# Changing a nanobody against MalR

The target is the putative regulatory protein MalR from Bacteroidota: MNPRKENSTNHINELYWKDRCGIAFTLATIGGRWKINILSYLLNEGKLRYSELRKRLVGISERMLIAKLKELEHDKLINRIVYQQVPPKVEYELTELGRSLEEILNLMDRWGEDNLPESML

Starting nanobody, numbered sequentially rather than by an antibody scheme: EVQLLESGGGLVQPGGSLRLSCAASGRSSSLNIMGWFRQAPGKGREFVATINLARGTTYYGDSVKGRFTISRDNSKNTAYLQMNSLRAEDTAVYYCAANRLWSSNYPSEESYRYWGQGTQVTVSS

The two are predicted to dock like this:
Amino acid sequence: MNPRKENSTNHINELYWKDRCGIAFTLATIGGRWKINILSYLLNEGKLRYSELRKRLVGISERMLIAKLKELEHDKLINRIVYQQVPPKVEYELTELGRSLEEILNLMDRWGEDNLPESML
Amino acid sequence: EVQLLESGGGLVQPGGSLRLSCAASGRSSSLNIMGWFRQAPGKGREFVATINLARGTTYYGDSVKGRFTISRDNSKNTAYLQMNSLRAEDTAVYYCAANRLWSSNYPSEESYRYWGQGTQVTVSS
């Protein structure tokens, strides 16, 4: 067994949320630099291709985007849709569970907009 | 921040038409919903129409469906409300409203963070 497996993001998230409140579970599931942004683009725009998501997420590496999409799919927040064509087309969309985050994302945006520093107005 | 400016209001005879415009400026490129509410004297604000800016999908209040058409020009960050077959009951101040994120509760005022100052539409002979 790899000794560092117990320090993986998935393992740490499981340990963290088992003993914590719903906010902690939410942070473990959708928190971090990129997941909220991915969810917001899919909420607003519907199905998006991988290349469209990458273009919107300025500064994300391909490795990081792939990892975050896999995490969101594993947590059942998005669907990965593969079209049988040449070249292959892959799209992502929110699941019903993912869409249930709509109100949370709107409240986060409202709080952020209400508290922007004057220099950003 | 986002600023919304309505135009196109005025006086029109019953059965006539008007076209309202709402131009968004400032940090407006991230808006995903724009719409219109109206307020007649002595009444609360009534939902008129809204458009999802990314998808182009349109939604209308029952009292205006079939008579009003909302549209957009994303290159100008502008939404339009074409109002046909106007009636006296359409007399109101029309407010443009917008938000950054889409909301399935789009008929409710609290789904919109940004509001214009309003433009008067008067339908009278």

All structures and outcomes here are computed predictions, not measurements.

## Round 1: N99V, W102K, S103N, R113Y

How do these CDR3 changes compare with the starting design, our first reference?

Result: Predicted affinity is far lower, so the reference stays. The changes replace N99, which hydrogen-bonds to target N106; W102, which lies against target N44; the peripheral S103; and R113, which forms a salt bridge with target D114. The variant cannot be placed reliably on MalR, so its contacts are unknown and no single change can be blamed.

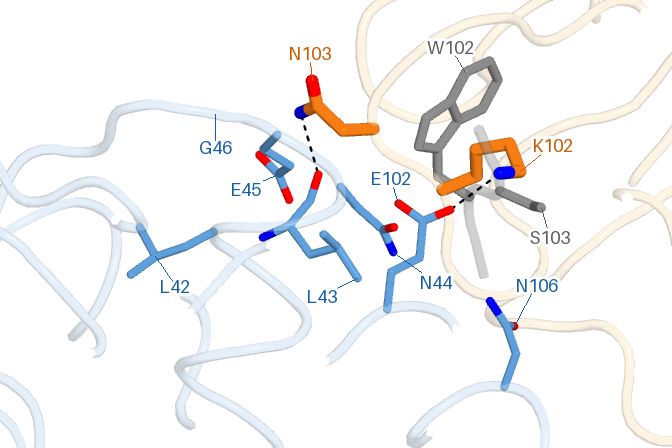
W102K and S103N near target N44, E102 and N106, with old side chains gray, new ones orange and target residues blue. In every panel, a dashed line is a polar contact in that particular model; the text follows the consensus of the predictions, so the two can differ.

## Round 2: R27Q, R55Y, R100S, R113P

What happens when arginines are replaced in every CDR?

Result: The variant is expected to be a much weaker binder and is dropped. In the reference, R27 and R100 pair with target E113, R113 pairs with target D114, and R55 touches target E45. No dependable pose emerges, plausibly because so much positive charge is lost opposite an acidic surface.

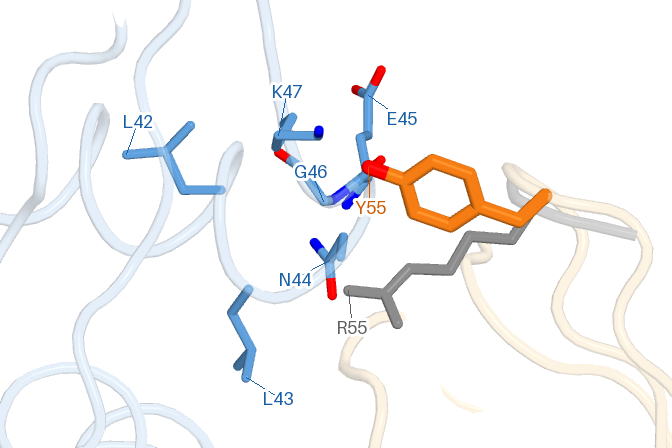
R55Y, overlaid on the reference pose, near target L43, N44 and E45.

## Round 3: R27Y, N105H

What do aromatic rings in CDR1 and CDR3 do?

Result: Predicted affinity is about the same, and the reference is retained. Y27 gives up the salt bridge to target E113 and finds no lasting contact. H105 rests against target E103, whereas N105 only grazed target E102. Either the effects offset each other or neither matters much.

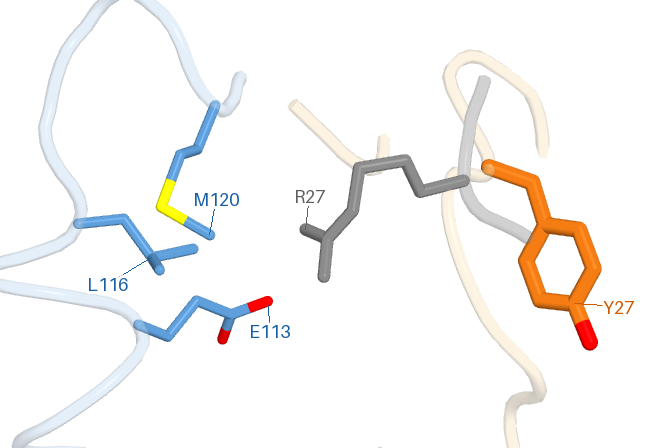
R27Y with target E113, L116 and M120.

## Round 4: W102N, S104A, E110D, R113Y

How does this set of CDR3 changes fare?

Result: It is predicted to weaken binding greatly and is discarded. Alanine lacks the hydroxyl with which S104 hydrogen-bonds to target E102. The W102 ring against target N44 and the R113 salt bridge also go. Binder E110 bonds to target R110 through its backbone, which aspartate could preserve, but the new pose is too uncertain to tell.

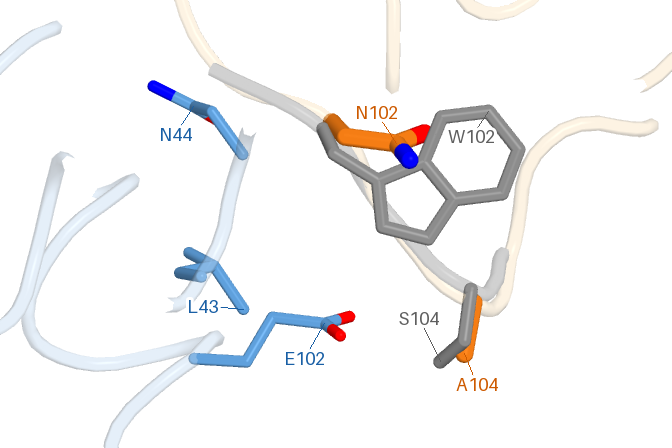
W102N and S104A, overlaid on the reference pose, near target L43, N44 and E102.

## Round 5: R100K, L101R

What follows from making these CDR3 neighbors lysine and arginine?

Result: Predicted affinity falls sharply, with no reliable pose, and the reference stands. R100 pairs with target E113, while L101 nestles against target L105, N106 and D109. Lysine keeps the charge at 100, but arginine at 101 may be too long and polar for a site that holds leucine.

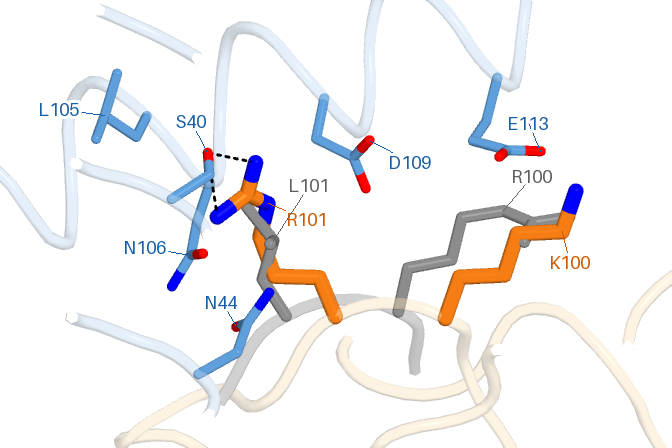
L101R and R100K near target L105, N106, D109 and E113.

## Round 6: N99H, S104N

What if these small polar CDR3 residues grow larger?

Result: A much weaker binder is expected, so neither change is kept. N99 hydrogen-bonds to target N106, and S104 to target E102. The replacements can also form hydrogen bonds, yet the binding mode becomes uncertain, suggesting that size and geometry matter at one or both sites.

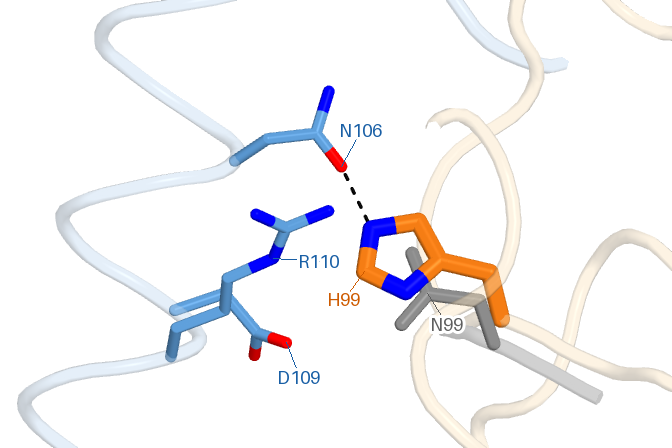
N99H near target N106, D109 and R110.

## Round 7: L101V, Y114G

How does shrinking these CDR3 side chains affect the design?

Result: The pair is predicted to weaken binding markedly and is set aside. Valine has less reach than L101 toward target L105, and glycine cannot replace the Y114 hydrogen bond to target E113. Either could contribute, though no trustworthy pose is available to check.

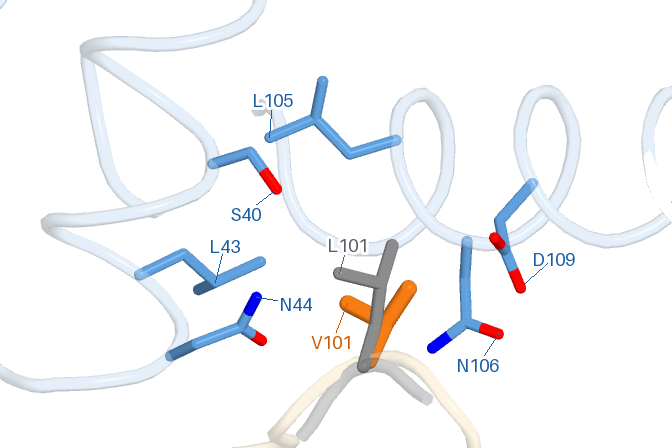
L101V near target L43, L105 and N106.

## Round 8: N32D, R55L

What do an acid in CDR1 and a leucine in CDR2 bring?

Result: Predicted affinity is much lower, leaving the reference in place. N32 touches target N44, while R55 bonds to the backbone of target L43 and lies along target E45. The variant's placement is unresolved, but a net shift toward negative charge near target E45 may be unfavorable.

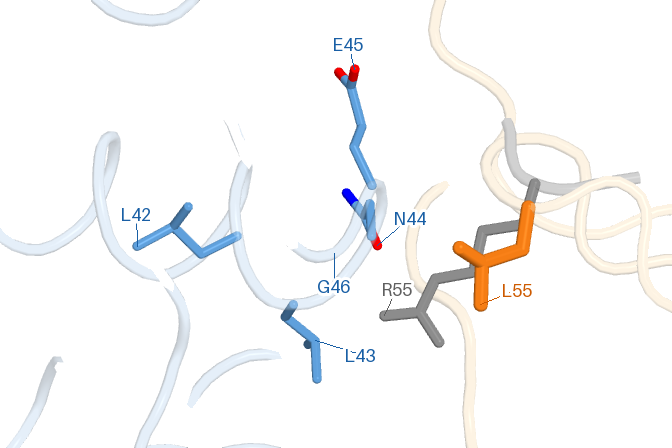
R55L, overlaid on the reference pose, near target L43, N44 and E45.

## Round 9: N32T, L101N, S104V, R113L

What comes of reshuffling polarity in CDR1 and CDR3?

Result: This variant is expected to bind far more weakly and is not adopted. It alters N32 beside target N44, puts an amide opposite target L105, and removes the side-chain groups that engage target E102 and D114. Without a credible pose, these possible costs cannot be separated.

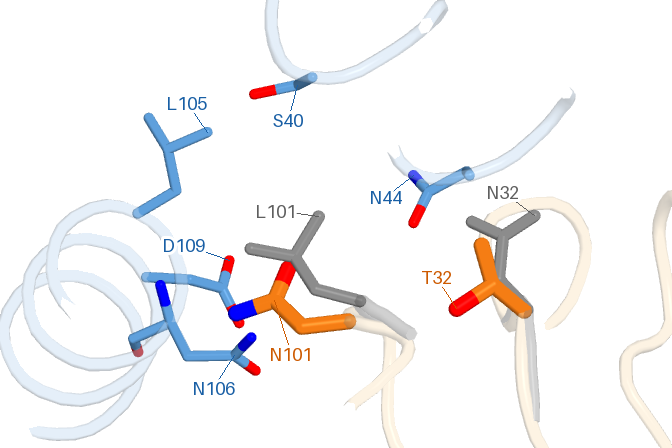
L101N and N32T, overlaid on the reference pose, near target N44, L105 and N106.

## Round 10: S104A, Y112F

What is the effect of deleting two hydroxyls from CDR3?

Result: Predicted affinity drops steeply and the pose becomes unreliable, so the reference holds. S104 hydrogen-bonds to target E102, whereas Y112 only brushes target R110. The serine is the likelier cause, although Y112 could be supporting the loop.

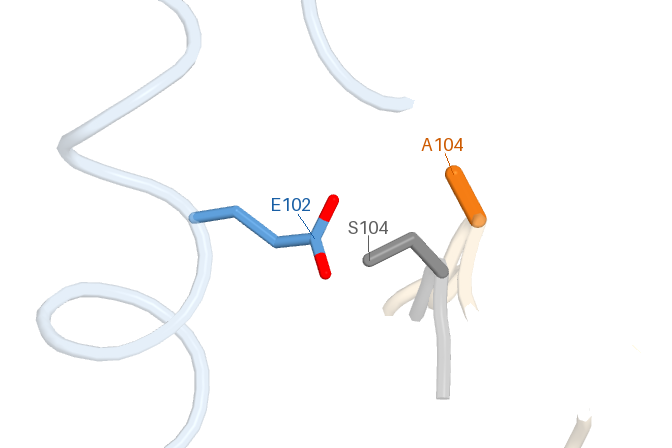
S104A, overlaid on the reference pose, beside target E102.

## Round 11: N52Q, A54N

How does MalR accommodate these larger CDR2 residues?

Result: Binding is predicted to be essentially unchanged, and the changes are not carried forward. Q52 skims target N44 as N52 did, and N54 inherits the A54 contact with target E45. Binder N32 and R100 gain hydrogen bonds to target N44, without a clear predicted benefit.

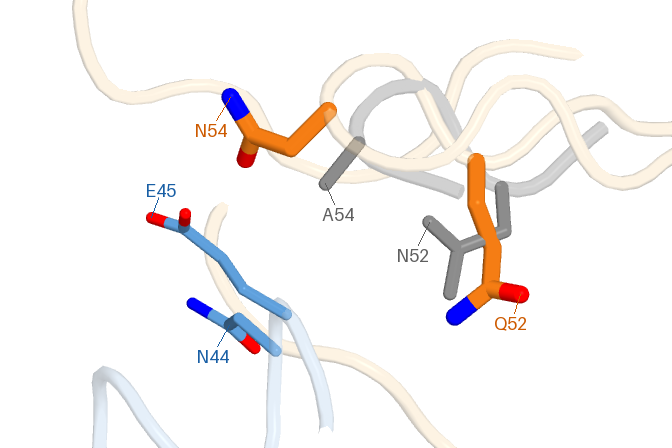
A54N and N52Q beside target N44 and E45.

## Round 12: R27F, R55E, L101M, W102F

What happens with these changes across all the CDRs?

Result: They are predicted to weaken binding severely, with no settled pose, and are dropped. Positions 101 and 102 stay hydrophobic but change shape near target L105 and N44. F27 cannot form a salt bridge with target E113, and E55 may be repelled by target E45.

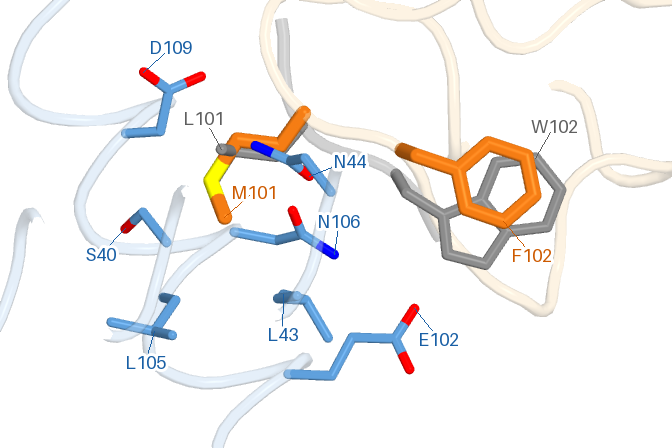
L101M and W102F near target N44, L105 and N106.

## Round 13: R100K, E110I, R113E, Y114W

How does this rearrangement of CDR3 charge fare?

Result: The design is expected to be a far weaker binder, so the reference remains. Binder R100 and Y114 both engage target E113, and binder E110 bonds to target R110. The variant's contacts are uncertain, but R113E is a plausible liability because it turns attraction to target D114 into repulsion.

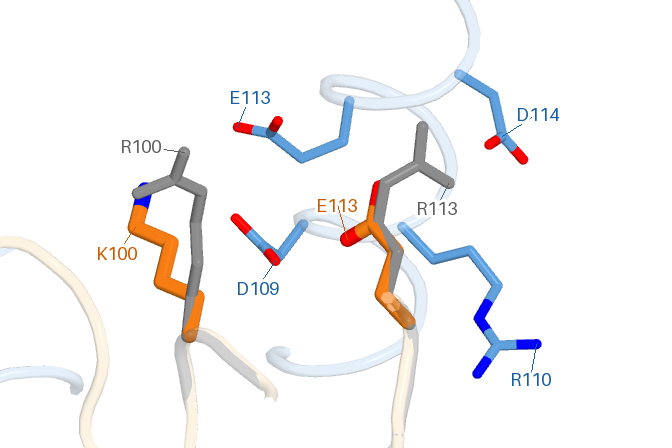
R100K and R113E, overlaid on the reference pose, near target D109, E113 and D114.

## Round 14: R27S, N32R

What if an arginine moves along CDR1?

Result: Predicted affinity is far lower, and the pair is discarded. No convincing pose is found. Round 3 tolerated losing the R27 salt bridge to target E113, so suspicion falls on bulky R32 crowding target N44.

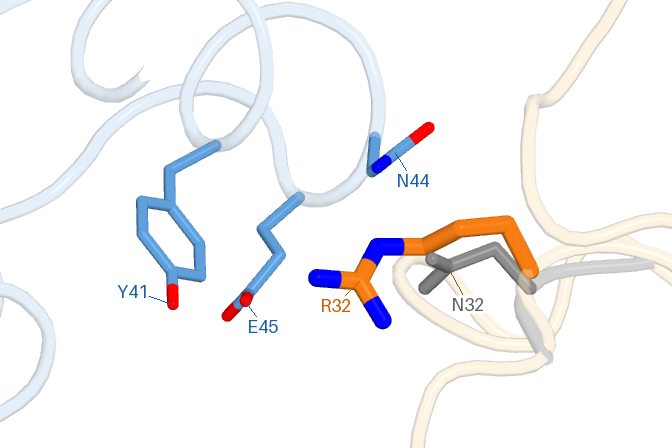
N32R, overlaid on the reference pose, near target Y41, N44 and E45.

## Round 15: S103L, P107G

What do leucine and glycine do at these CDR3 positions?

Result: The variant is expected to be a stronger binder and becomes the reference. S103 only grazed target E102 and N106, but L103 sits against both, probably burying more surface. Position 107 has no lasting target contact before or after, though glycine may let the loop adjust.

Binder R113 gains contact with target R110. Meanwhile L101 leaves target D109, and hydrogen bonds are lost from the W102 backbone to target N106 and from Y114 to target E113.

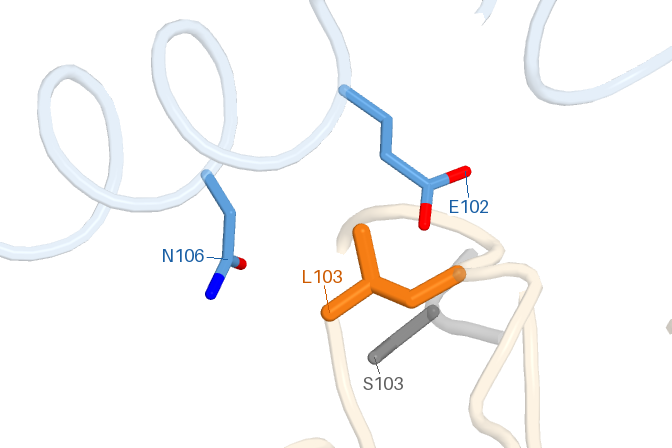
S103L beside target E102 and N106.

## Round 16: I33A, Y114W

How does a smaller CDR1 residue combine with a larger CDR3 ring?

Result: Predicted affinity is higher, making this the new reference. Y114 had only slight contact left with target E113, whereas the broader W114 ring lies against it. Binder R100 loses its close packing there. Neither I33 nor A33 steadily touches MalR, so any contribution from that change is probably indirect.

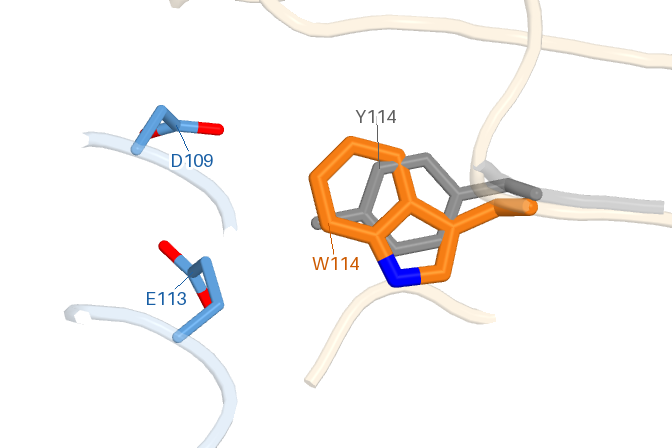
Y114W near target D109 and E113.

## Round 17: S29F, R55V, N105Y, S111A

What do these more hydrophobic residues across the CDRs do?

Result: Together they are predicted to strengthen binding, and all are kept. Y105 hydrogen-bonds to target E103, whereas N105 merely skimmed target E102. V55 preserves the contact with target E45, so position 55 need not be charged here. A111 newly brushes target R110, and F29, like S29, makes no stable contact. The new hydrogen bond may help, but its effect is not isolated.

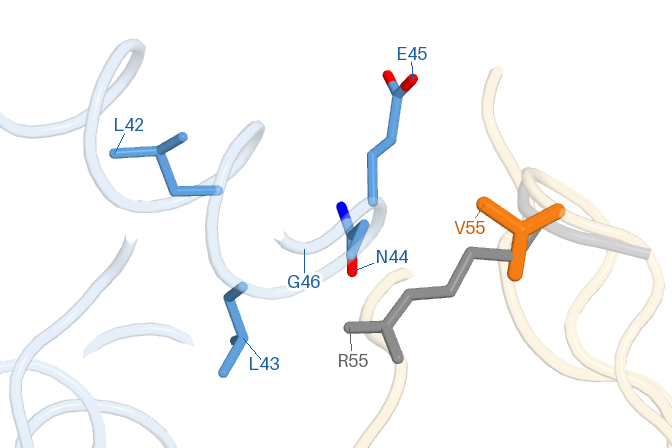
R55V near target L43, N44 and E45.

## What MalR wants from a binder

The best design combines rounds 15, 16 and 17, and its predicted affinity is far higher than at the start: EVQLLESGGGLVQPGGSLRLSCAASGRSFSLNAMGWFRQAPGKGREFVATINLAVGTTYYGDSVKGRFTISRDNSKNTAYLQMNSLRAEDTAVYYCAANRLWLSYYGSEEAYRWWGQGTQVTVSS

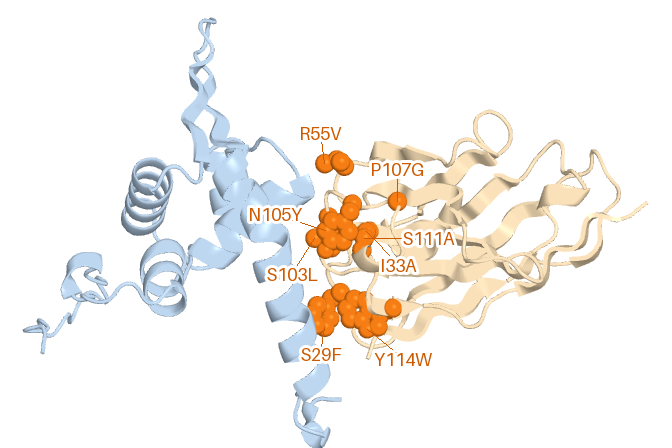
The final complex, with MalR pale blue, the nanobody pale orange and changed side chains as orange spheres.

The predictions favor an interface carried mainly by CDR3 against MalR's helices, although no change was tested alone. They favor arginines at binder positions 100 and 113, which pair with the acidic patch of target D109, E113 and D114. Binder R27 also reaches this patch but seems more replaceable.

They favor hydrophobic bulk from binder L101 against target L43 and L105, L103 against target E102 and N106, and W114 against target E113. Binder W102 is retained too, its backbone bonded to target N44.

For hydrogen bonds, they favor binder N99 at target N106, S104 at target E102 and Y105 at target E103. Compact, neutral residues at binder positions 32, 54 and 55 suit target N44 and E45.

The predictions argue against combinations that strip the CDR3 arginines, put acids opposite target acids, shrink or polarize binder L101, or replace binder S104.